# Designing a minibinder for a plant peptidyl-prolyl isomerase

This site asks a binder to cover a patch of leucine, methionine and phenylalanine while also satisfying the arginines, lysines, serines and glutamines around it, which give up water only at a cost. The target is a peptidyl-prolyl cis-trans isomerase from a flowering plant (Mesangiospermae), and the binder is a helical miniprotein of 78 residues. Every structure and every effect on binding described here is a computed prediction, not a measurement.

Target sequence: MSSRDQVKASHILIKHQGSRRKASWKDPEGKVIMTTTREAAAEQLKSIREDILSGKANFEDVATRVSDCSSAKRGGDLGPFGRGQMQKPFEEATYALKVGDISEIVDTDSGVHIIKRTA

Starting binder: MLRRVLFELLKEYGDPAGDRDVEKKAREMESLLKSGKGSIEEIIREVFRKYPFKFMSDEEVIYEFKRELERLLRRLSQ

In silico complex, binder last:
């Protein structure tokens, strides 16, 4: 594992009642998260993904408003990371993307994500 | 026992980081807590300044983590 194997990505995370932490910066008590099913979160994120791919929405703007990750404050930016650092489904999805591409819905213990590879 | 408590608590805040990196930070936090140097809040902020938590270190997260950690530390001291 060397630094030359690193990627950069941004993501949008939607948490749900199965998420390993049922709270976030925008829902500190988890009131919405605890009543959101995994299926509802995934459907919301599919709609977001379609809007971004069609040009109706901007990934970073949506991340800032919607993402349950504190990286929302940076447009979803997670910076660089290598293999062995992120949850496996997240890592595998990111490394499979071409730079500039946005993933399908990725399911992790954190919730559901779409990932934009930026490097 | 303290390290395990810290690991489980930190894991809840380390999205989307994997377990290895979270456990490394649990060890770091344990060391700082055992040193007796700095307040609990200062220790939390120091650990959260770095990967994997640096994108998750807003004030609400820090406040909630501090509250939960203090509760757990009180129980461990009984």
């Amino acid at each position: 594992m060397s630094s030359r194997d690193q990627v950069k990505a941004s993501h949008i995370l939607i948490k749900h009642q199965g998420s390993r932490r049922k709270a976030s910066w925008k829902d500190p008590e988890g009131k919405v998260i605890m009543t959101t099913t995994r299926e509802a979160a995934a459907e919301q994120l599919k709609s977001i993904r379609e809007d971004i791919l069609s040009g109706k929405a901007n990934f970073e703007d949506v991340a800032t408003r919607v993402s349950d990750c504190s990286s929302a404050k940076r447009g979803g930016d997670l910076g660089p990371f290598g293999r062995g650092q992120m949850q496996k489904p997240f890592e595998e999805a990111t490394y499979a993307l071409k730079v500039g591409d946005i993933s399908e819905i990725v399911d992790t213990d954190s919730g559901v994500h779409i990932i934009k590879r930026t490097a | 026992m303290l390290r395990r408590v810290l690991f489980e608590l930190l894991k809840e805040y380390g999205d989307p980081a994997g377990d290895r990196d979270v456990e490394k930070k649990a060890r770091e936090m344990e060391s700082l807590l055992k040193s007796g140097k700095g307040s609990i809040e200062e220790i939390i902020r120091e650990v959260f300044r770095k990967y994997p938590f640096k994108f998750m270190s807003d004030e609400e997260v820090i406040y909630e983590f501090k509250r939960e950690l203090e509760r757990l530390l009180r129980r461990l001291s009984q």

Each candidate is built on, and compared with, the best design so far, called the template. All edits are to the binder.

Candidate 1. Tyr13→Trp/Tyr51→His replaces a ring lying against target Arg21 and another that touches target Gln85 and hydrogen-bonds to its backbone. The pair likely makes a looser binder than the template. No reliable bound structure emerges, so contacts cannot explain the loss, and both tyrosines stay.

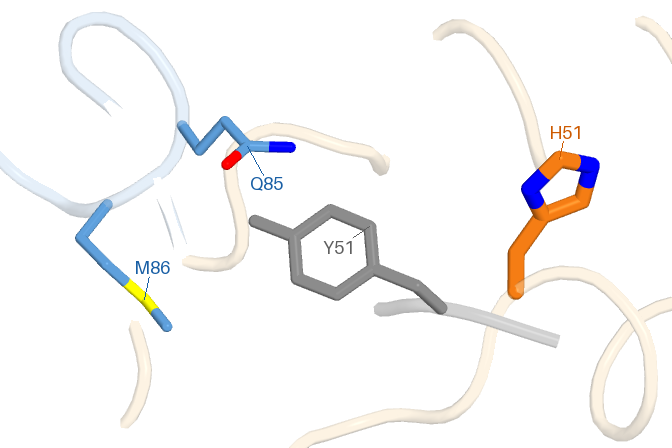
Tyr51→His near target Gln85 and Met86, overlaid on the template's pose, with the old side chain gray, the new one orange and target residues blue. These views use one predicted model apiece and draw its polar contacts as dashes; the discussion ignores those that don't recur across predictions.

Candidate 2. Ala17→Val/Asp21→Glu/Phe55→Tyr edits three contact points. The Ala17 backbone bonds to target Arg20, Asp21 touches target Gln85, and Phe55 rests on target Ser71 and Leu78 while its backbone bonds to Ser70 and Ser71. Our calculations indicate that the edits favor complex formation. Val17 meets target Met86, Glu21 stays on Gln85, and Tyr55 trades the backbone bonds for packing across target Cys69, Ser70, Ser71, Arg74 and Leu78. Binder Tyr51 shifts its packing to target Gly79, and binder Glu60 pairs with target Lys73. Broader coverage may explain the gain, and all three edits enter the template.

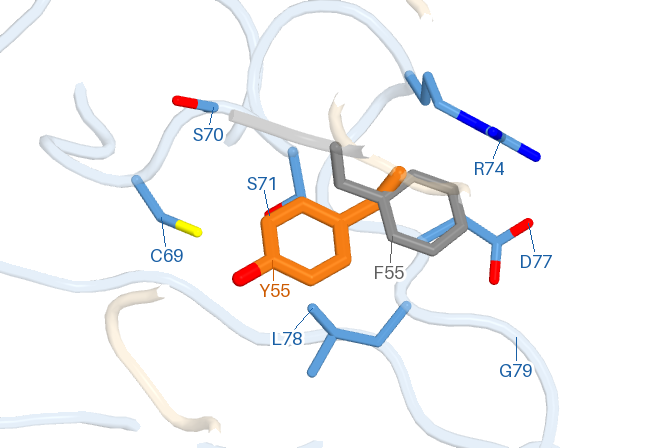
Phe55→Tyr among target Cys69, Ser70, Ser71, Arg74 and Leu78.

Candidate 3. Pro16→Tyr/Glu21→Gln changes a loop proline nestled among target His11, Leu78, Met86 and Phe90, and the glutamate on target Gln85. The predicted outcome for target engagement is a large loss. The binder cannot be placed with confidence; plausibly, a spot that suits proline's compact ring cannot take tyrosine.

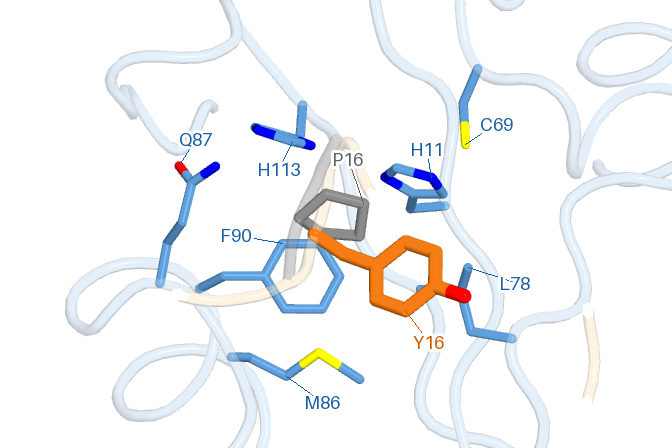
Pro16→Tyr with target His11, Leu78, Met86 and Phe90.

Candidate 4. Arg20→Asp/Asp58→Phe alters the binder's own Arg20, which grazes target Gly84, and a loop aspartate against target Lys73. Binding likely becomes much looser. Neither new residue holds a contact, and binder Val17 and Tyr51 leave target Met86 and Gly79, respectively. Removing an acid from beside a lysine may be part of the cost.

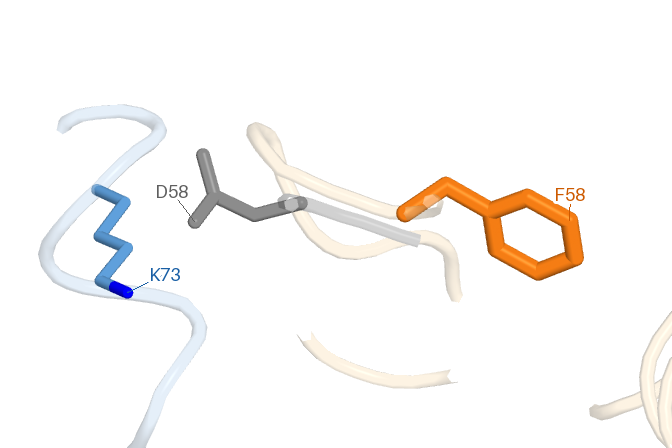
Asp58→Phe beside target Lys73.

Candidate 5. Asp15→Trp/Pro52→Asn removes a loop aspartate that touches target Leu13 and forms a salt bridge with target Lys15, plus a proline resting on target Gln85. Our calculations indicate that this strongly disfavors the complex. With no dependable pose, we can only infer that a bulky, neutral indole is a poor substitute for a small, paired charge.

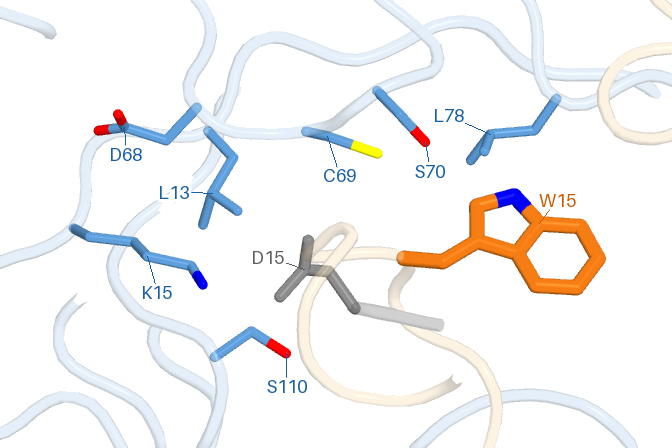
Asp15→Trp near target Leu13, Lys15 and Ser110.

Candidate 6. Glu21→Met/Pro52→Gly/Val61→Thr edits two residues that lean on target Gln85 and a fourth-helix valine touching target Lys73. The computed result is a loss of engagement. Met21 still reaches Gln85, but Gly52 and Thr61 make no lasting contact, and binder Tyr51 leaves target Gly79. Glycine may free a loop that proline restrains.

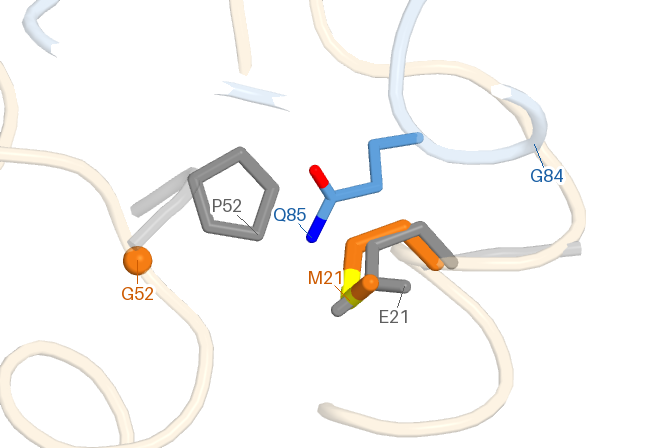
Pro52→Gly and Glu21→Met near target Gly84 and Gln85, with the template overlaid on the new pose.

Candidate 7. Gly18→Gln/Tyr55→Arg changes a glycine bonded backbone to backbone with target Gln85, and the ring spread between target Cys69 and Leu78. The pair likely gives a much looser binder. Gln18 keeps the backbone bond and adds contact with target Met86, while Arg55 reaches target Leu78 and Gly79 but leaves Cys69, Ser70 and Ser71. Binder Tyr51 also loses target Gly79 and Pro80. The new contacts apparently cannot repay the lost aromatic packing.

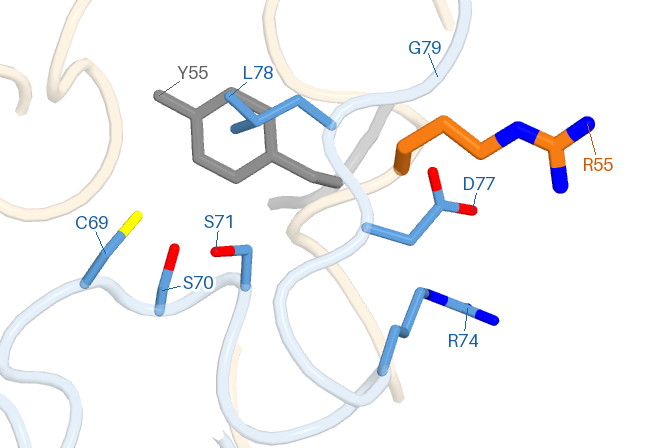
Tyr55→Arg among target Cys69, Ser71, Arg74, Leu78 and Gly79.

Candidate 8. Pro16→Trp/Gly18→Ile/Tyr55→Thr replaces the proline on the target's hydrophobic patch, the glycine bonded to target Gln85 and the ring on target Leu78. Calculations indicate that complex formation is strongly disfavored. No trustworthy pose is found, so crowding at positions 16 and 18 and lost coverage at 55 remain conjectures.

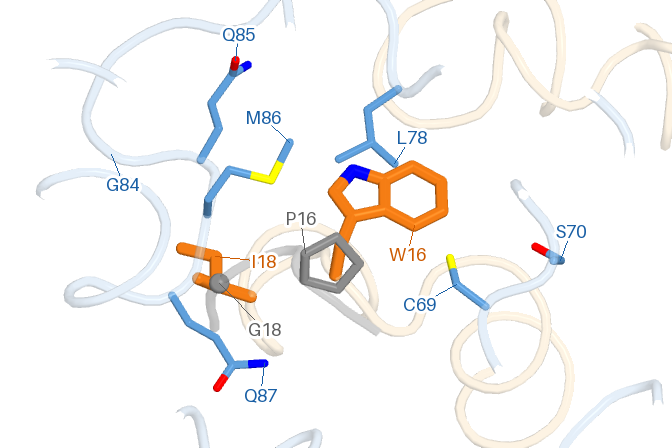
Pro16→Trp and Gly18→Ile near target Leu78, Gln85, Met86 and Gln87.

Candidate 9. Lys11→Arg/Glu12→Leu edits the first helix, where Lys11 lies against the like-charged target Arg20, with a backbone hydrogen bond, and Glu12 touches target Arg21. The predicted outcome for engagement is an improvement. Arg11 keeps the lysine's contacts and adds a salt bridge to target Asp109, while Leu12 stays on Arg21; binder Tyr55 lets go of target Ser70. Arginine's longer reach is a plausible cause, though leucine may contribute. Both edits join the template.

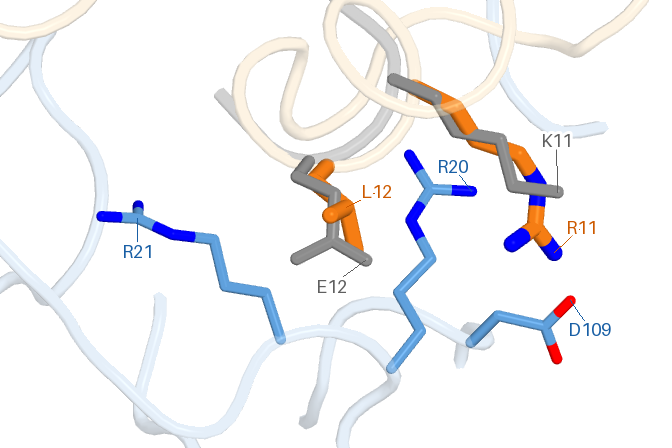
Lys11→Arg and Glu12→Leu with target Arg20, Arg21 and Asp109.

Candidate 10. Asp19→Thr/Pro52→Leu changes a second-helix aspartate that only brushes target Arg20, and the proline on target Gln85. This likely loosens binding greatly. Neither replacement engages the target steadily, and binder Tyr51 loses target Gly79 and Pro80. Hydrophobicity alone seems unable to stand in for proline's shape.

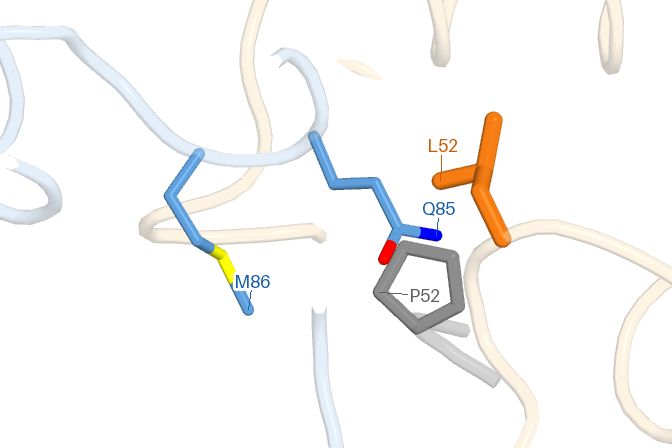
Pro52→Leu near target Gln85 and Met86.

Candidate 11. Arg11→Ala/Pro16→His replaces the partner of target Asp109 and the proline on the hydrophobic patch. Our calculations indicate a far less favorable complex. Ala11 touches only target Arg21, and His16 keeps target Leu78, Met86 and Phe90 but misses His11. Binder Asp15 also loses its side-chain hold on target Ser110. Either the missing salt bridge or a polar ring in a greasy site could be responsible.

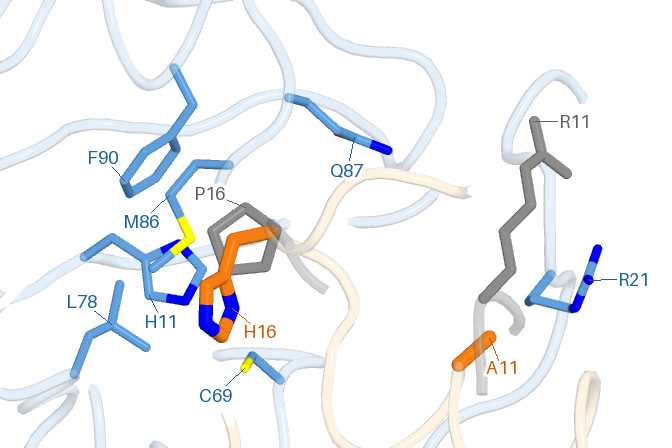
Pro16→His and Arg11→Ala with target His11, Arg21, Leu78, Met86 and Phe90.

Candidate 12. Arg11→Ile/Asp58→Gln neutralizes the arginine paired with target Asp109 and the aspartate beside target Lys73. The modelled effect on engagement is a loss. Ile11 lies against target Arg20 and Arg21, and Gln58 against target Lys73 and Arg74. Packing survives, and binder Glu8 even pairs with target Arg21, which suggests that one or both of the removed charges matter.

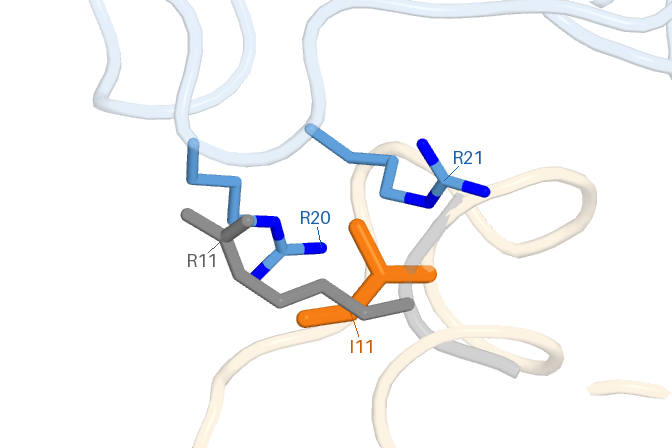
Arg11→Ile beside target Arg20 and Arg21, with the template overlaid on the new pose.

Candidate 13. Met1→Ser/Gly38→Leu/Pro52→Asn combines two loop positions lacking stable target contacts with the proline on target Gln85. The result is likely a looser binder. None of the new residues settles on the target. Binder Phe53 gains target Phe81, Gln85 and Met86, but binder Tyr51 leaves target Gly79 and Pro80, and binder Glu21 loses a hydrogen bond to Gln85. The loop appears to rearrange at a net cost.

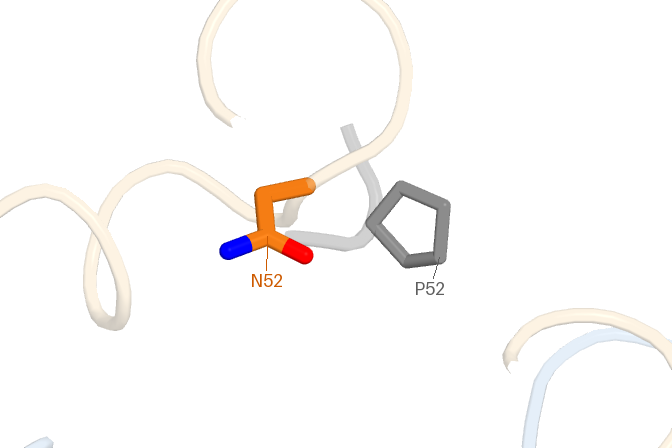
Pro52→Asn with the template overlaid on the new pose and no target residue near enough to draw.

Candidate 14. Lys54→Ala/Val61→Thr edits a loop lysine whose backbone bonds to target Arg74, and a valine that now just skims target Ser70. Our calculations indicate that the pair favors the complex. Ala54 keeps the backbone bond, and Thr61, similar in shape to valine, hydrogen-bonds to Ser70. That hydroxyl may help, as may removing a positive charge near Arg74. Thr61 makes no such bond in candidate 6, so context seems to matter. Both edits are carried forward.

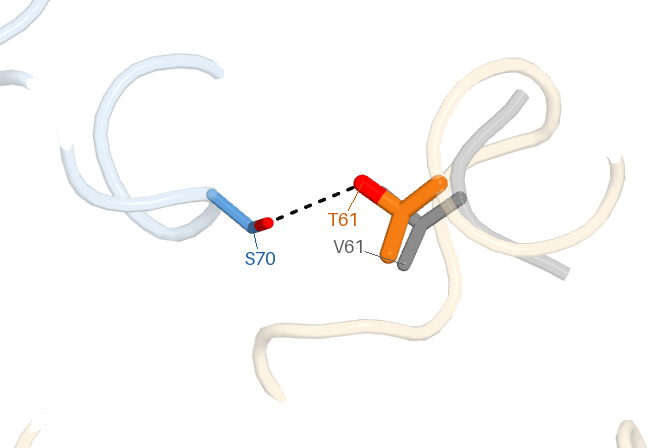
Val61→Thr beside target Ser70.

Candidate 15. Arg11→Gly/Tyr51→Gln replaces the arginine on target Arg20 and Asp109, and the ring over target Gly79 and Pro80. The expected outcome for engagement is a large loss. Gly11 scarcely reaches target Arg21, while Gln51 keeps Pro80 and bonds to target Gln6 but leaves Gly79. Binder Asp15 also parts from target Ser110. Losing both a salt bridge and a flat packing surface probably outweighs the new bonds.

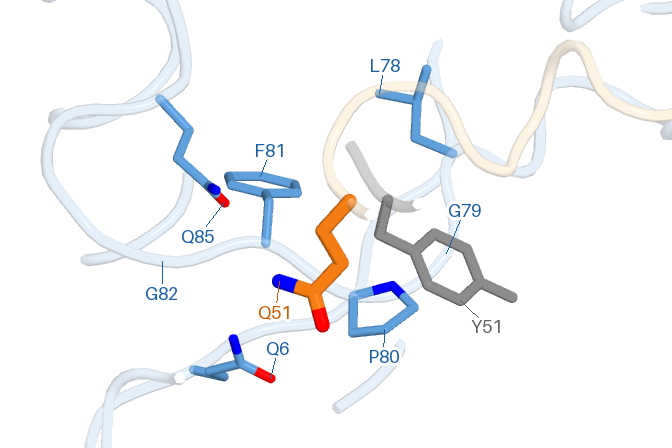
Tyr51→Gln near target Gln6, Gly79 and Pro80.

Candidate 16. Pro52→Asn/Phe53→Met changes the proline on target Gln85 and its neighbor, which has no regular target partner. The binder likely becomes much looser. Asn52 touches and hydrogen-bonds to Gln85, and Met53 stays unengaged. However, binder Glu21 loses its own bond to Gln85, and binder Tyr51 comes off target Gly79 and Pro80, so a local gain may be costing the surrounding fit.

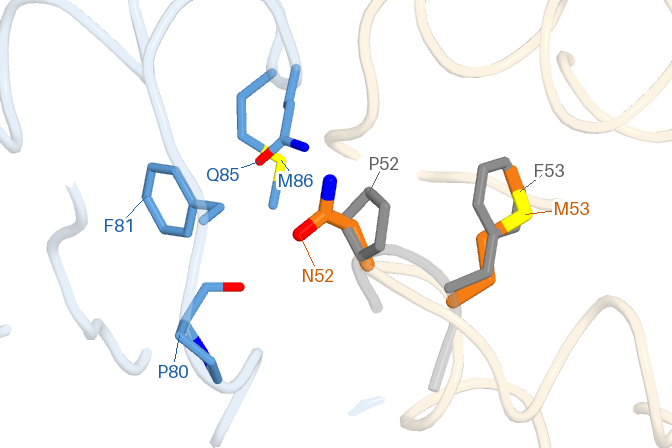
Pro52→Asn and Phe53→Met near target Pro80, Phe81, Gln85 and Met86.

Candidate 17. Lys34→Arg/Pro52→Asn pairs a conservative second-helix edit, at a position without steady target contact, with the same replacement of the proline on target Gln85. Calculations indicate that this disfavors the complex. Arg34 remains unengaged and Asn52 still touches Gln85, yet binder Glu21 again loses its bond there and binder Tyr51 leaves target Gly79. The proline edit is the likelier cause, although it is never tested alone.

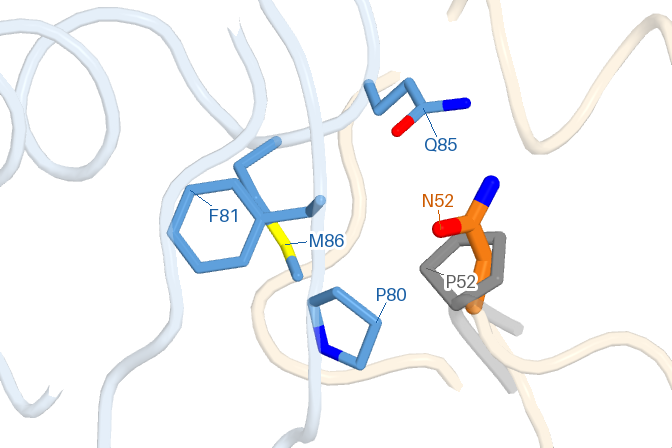
Pro52→Asn with target Pro80, Phe81, Gln85 and Met86.

The best design is candidate 14, which carries Lys11→Arg/Glu12→Leu/Ala17→Val/Asp21→Glu/Lys54→Ala/Phe55→Tyr/Val61→Thr and is predicted to bind far better than the start, with a confidently modelled interface.

Final binder: MLRRVLFELLRLYGDPVGDREVEKKAREMESLLKSGKGSIEEIIREVFRKYPFAYMSDEETIYEFKRELERLLRRLSQ

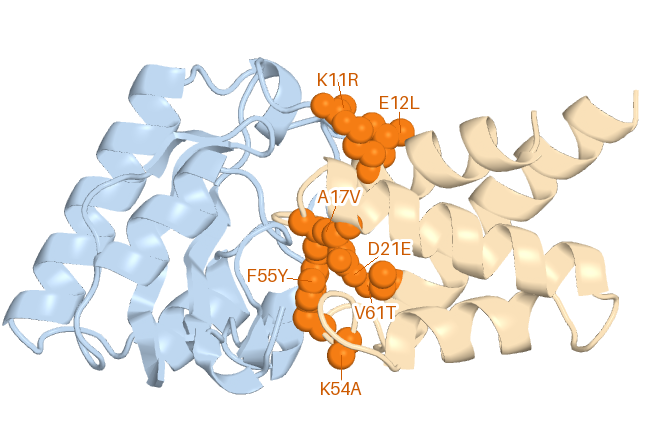
The whole final complex, with the target pale blue, the binder pale orange and side chains that differ from the start as orange spheres.

The predictions favor a binder that presents two well-shaped loops, though grouped edits make each position's role an inference. In the first loop, they favor a compact proline at 16 against target His11, Leu78, Met86 and Phe90, a small acid at 15 for target Lys15 and Ser110, and glycine at 18 along the backbone of target Gln85. In the second, they favor tyrosine at 51 over target Gly79 and Pro80, and at 55 over target Cys69, Ser70, Ser71 and Leu78. Proline at 52 appears to hold binder Tyr51 in place.

Around these loops, the favored side chains match nearby polar groups: arginine at 11 for target Asp109, glutamate at 21 for target Gln85, threonine at 61 for target Ser70, and acids at 58, 60 and 64 facing target Lys73 and Arg21. Alanine suffices at 54, where the backbone makes the contact. The predictions argue against bulky rings at 15 or 16, replacing the proline at 52, giving up either loop tyrosine, or removing the charges at 11 and 58, even when the substitute finds new contacts of its own.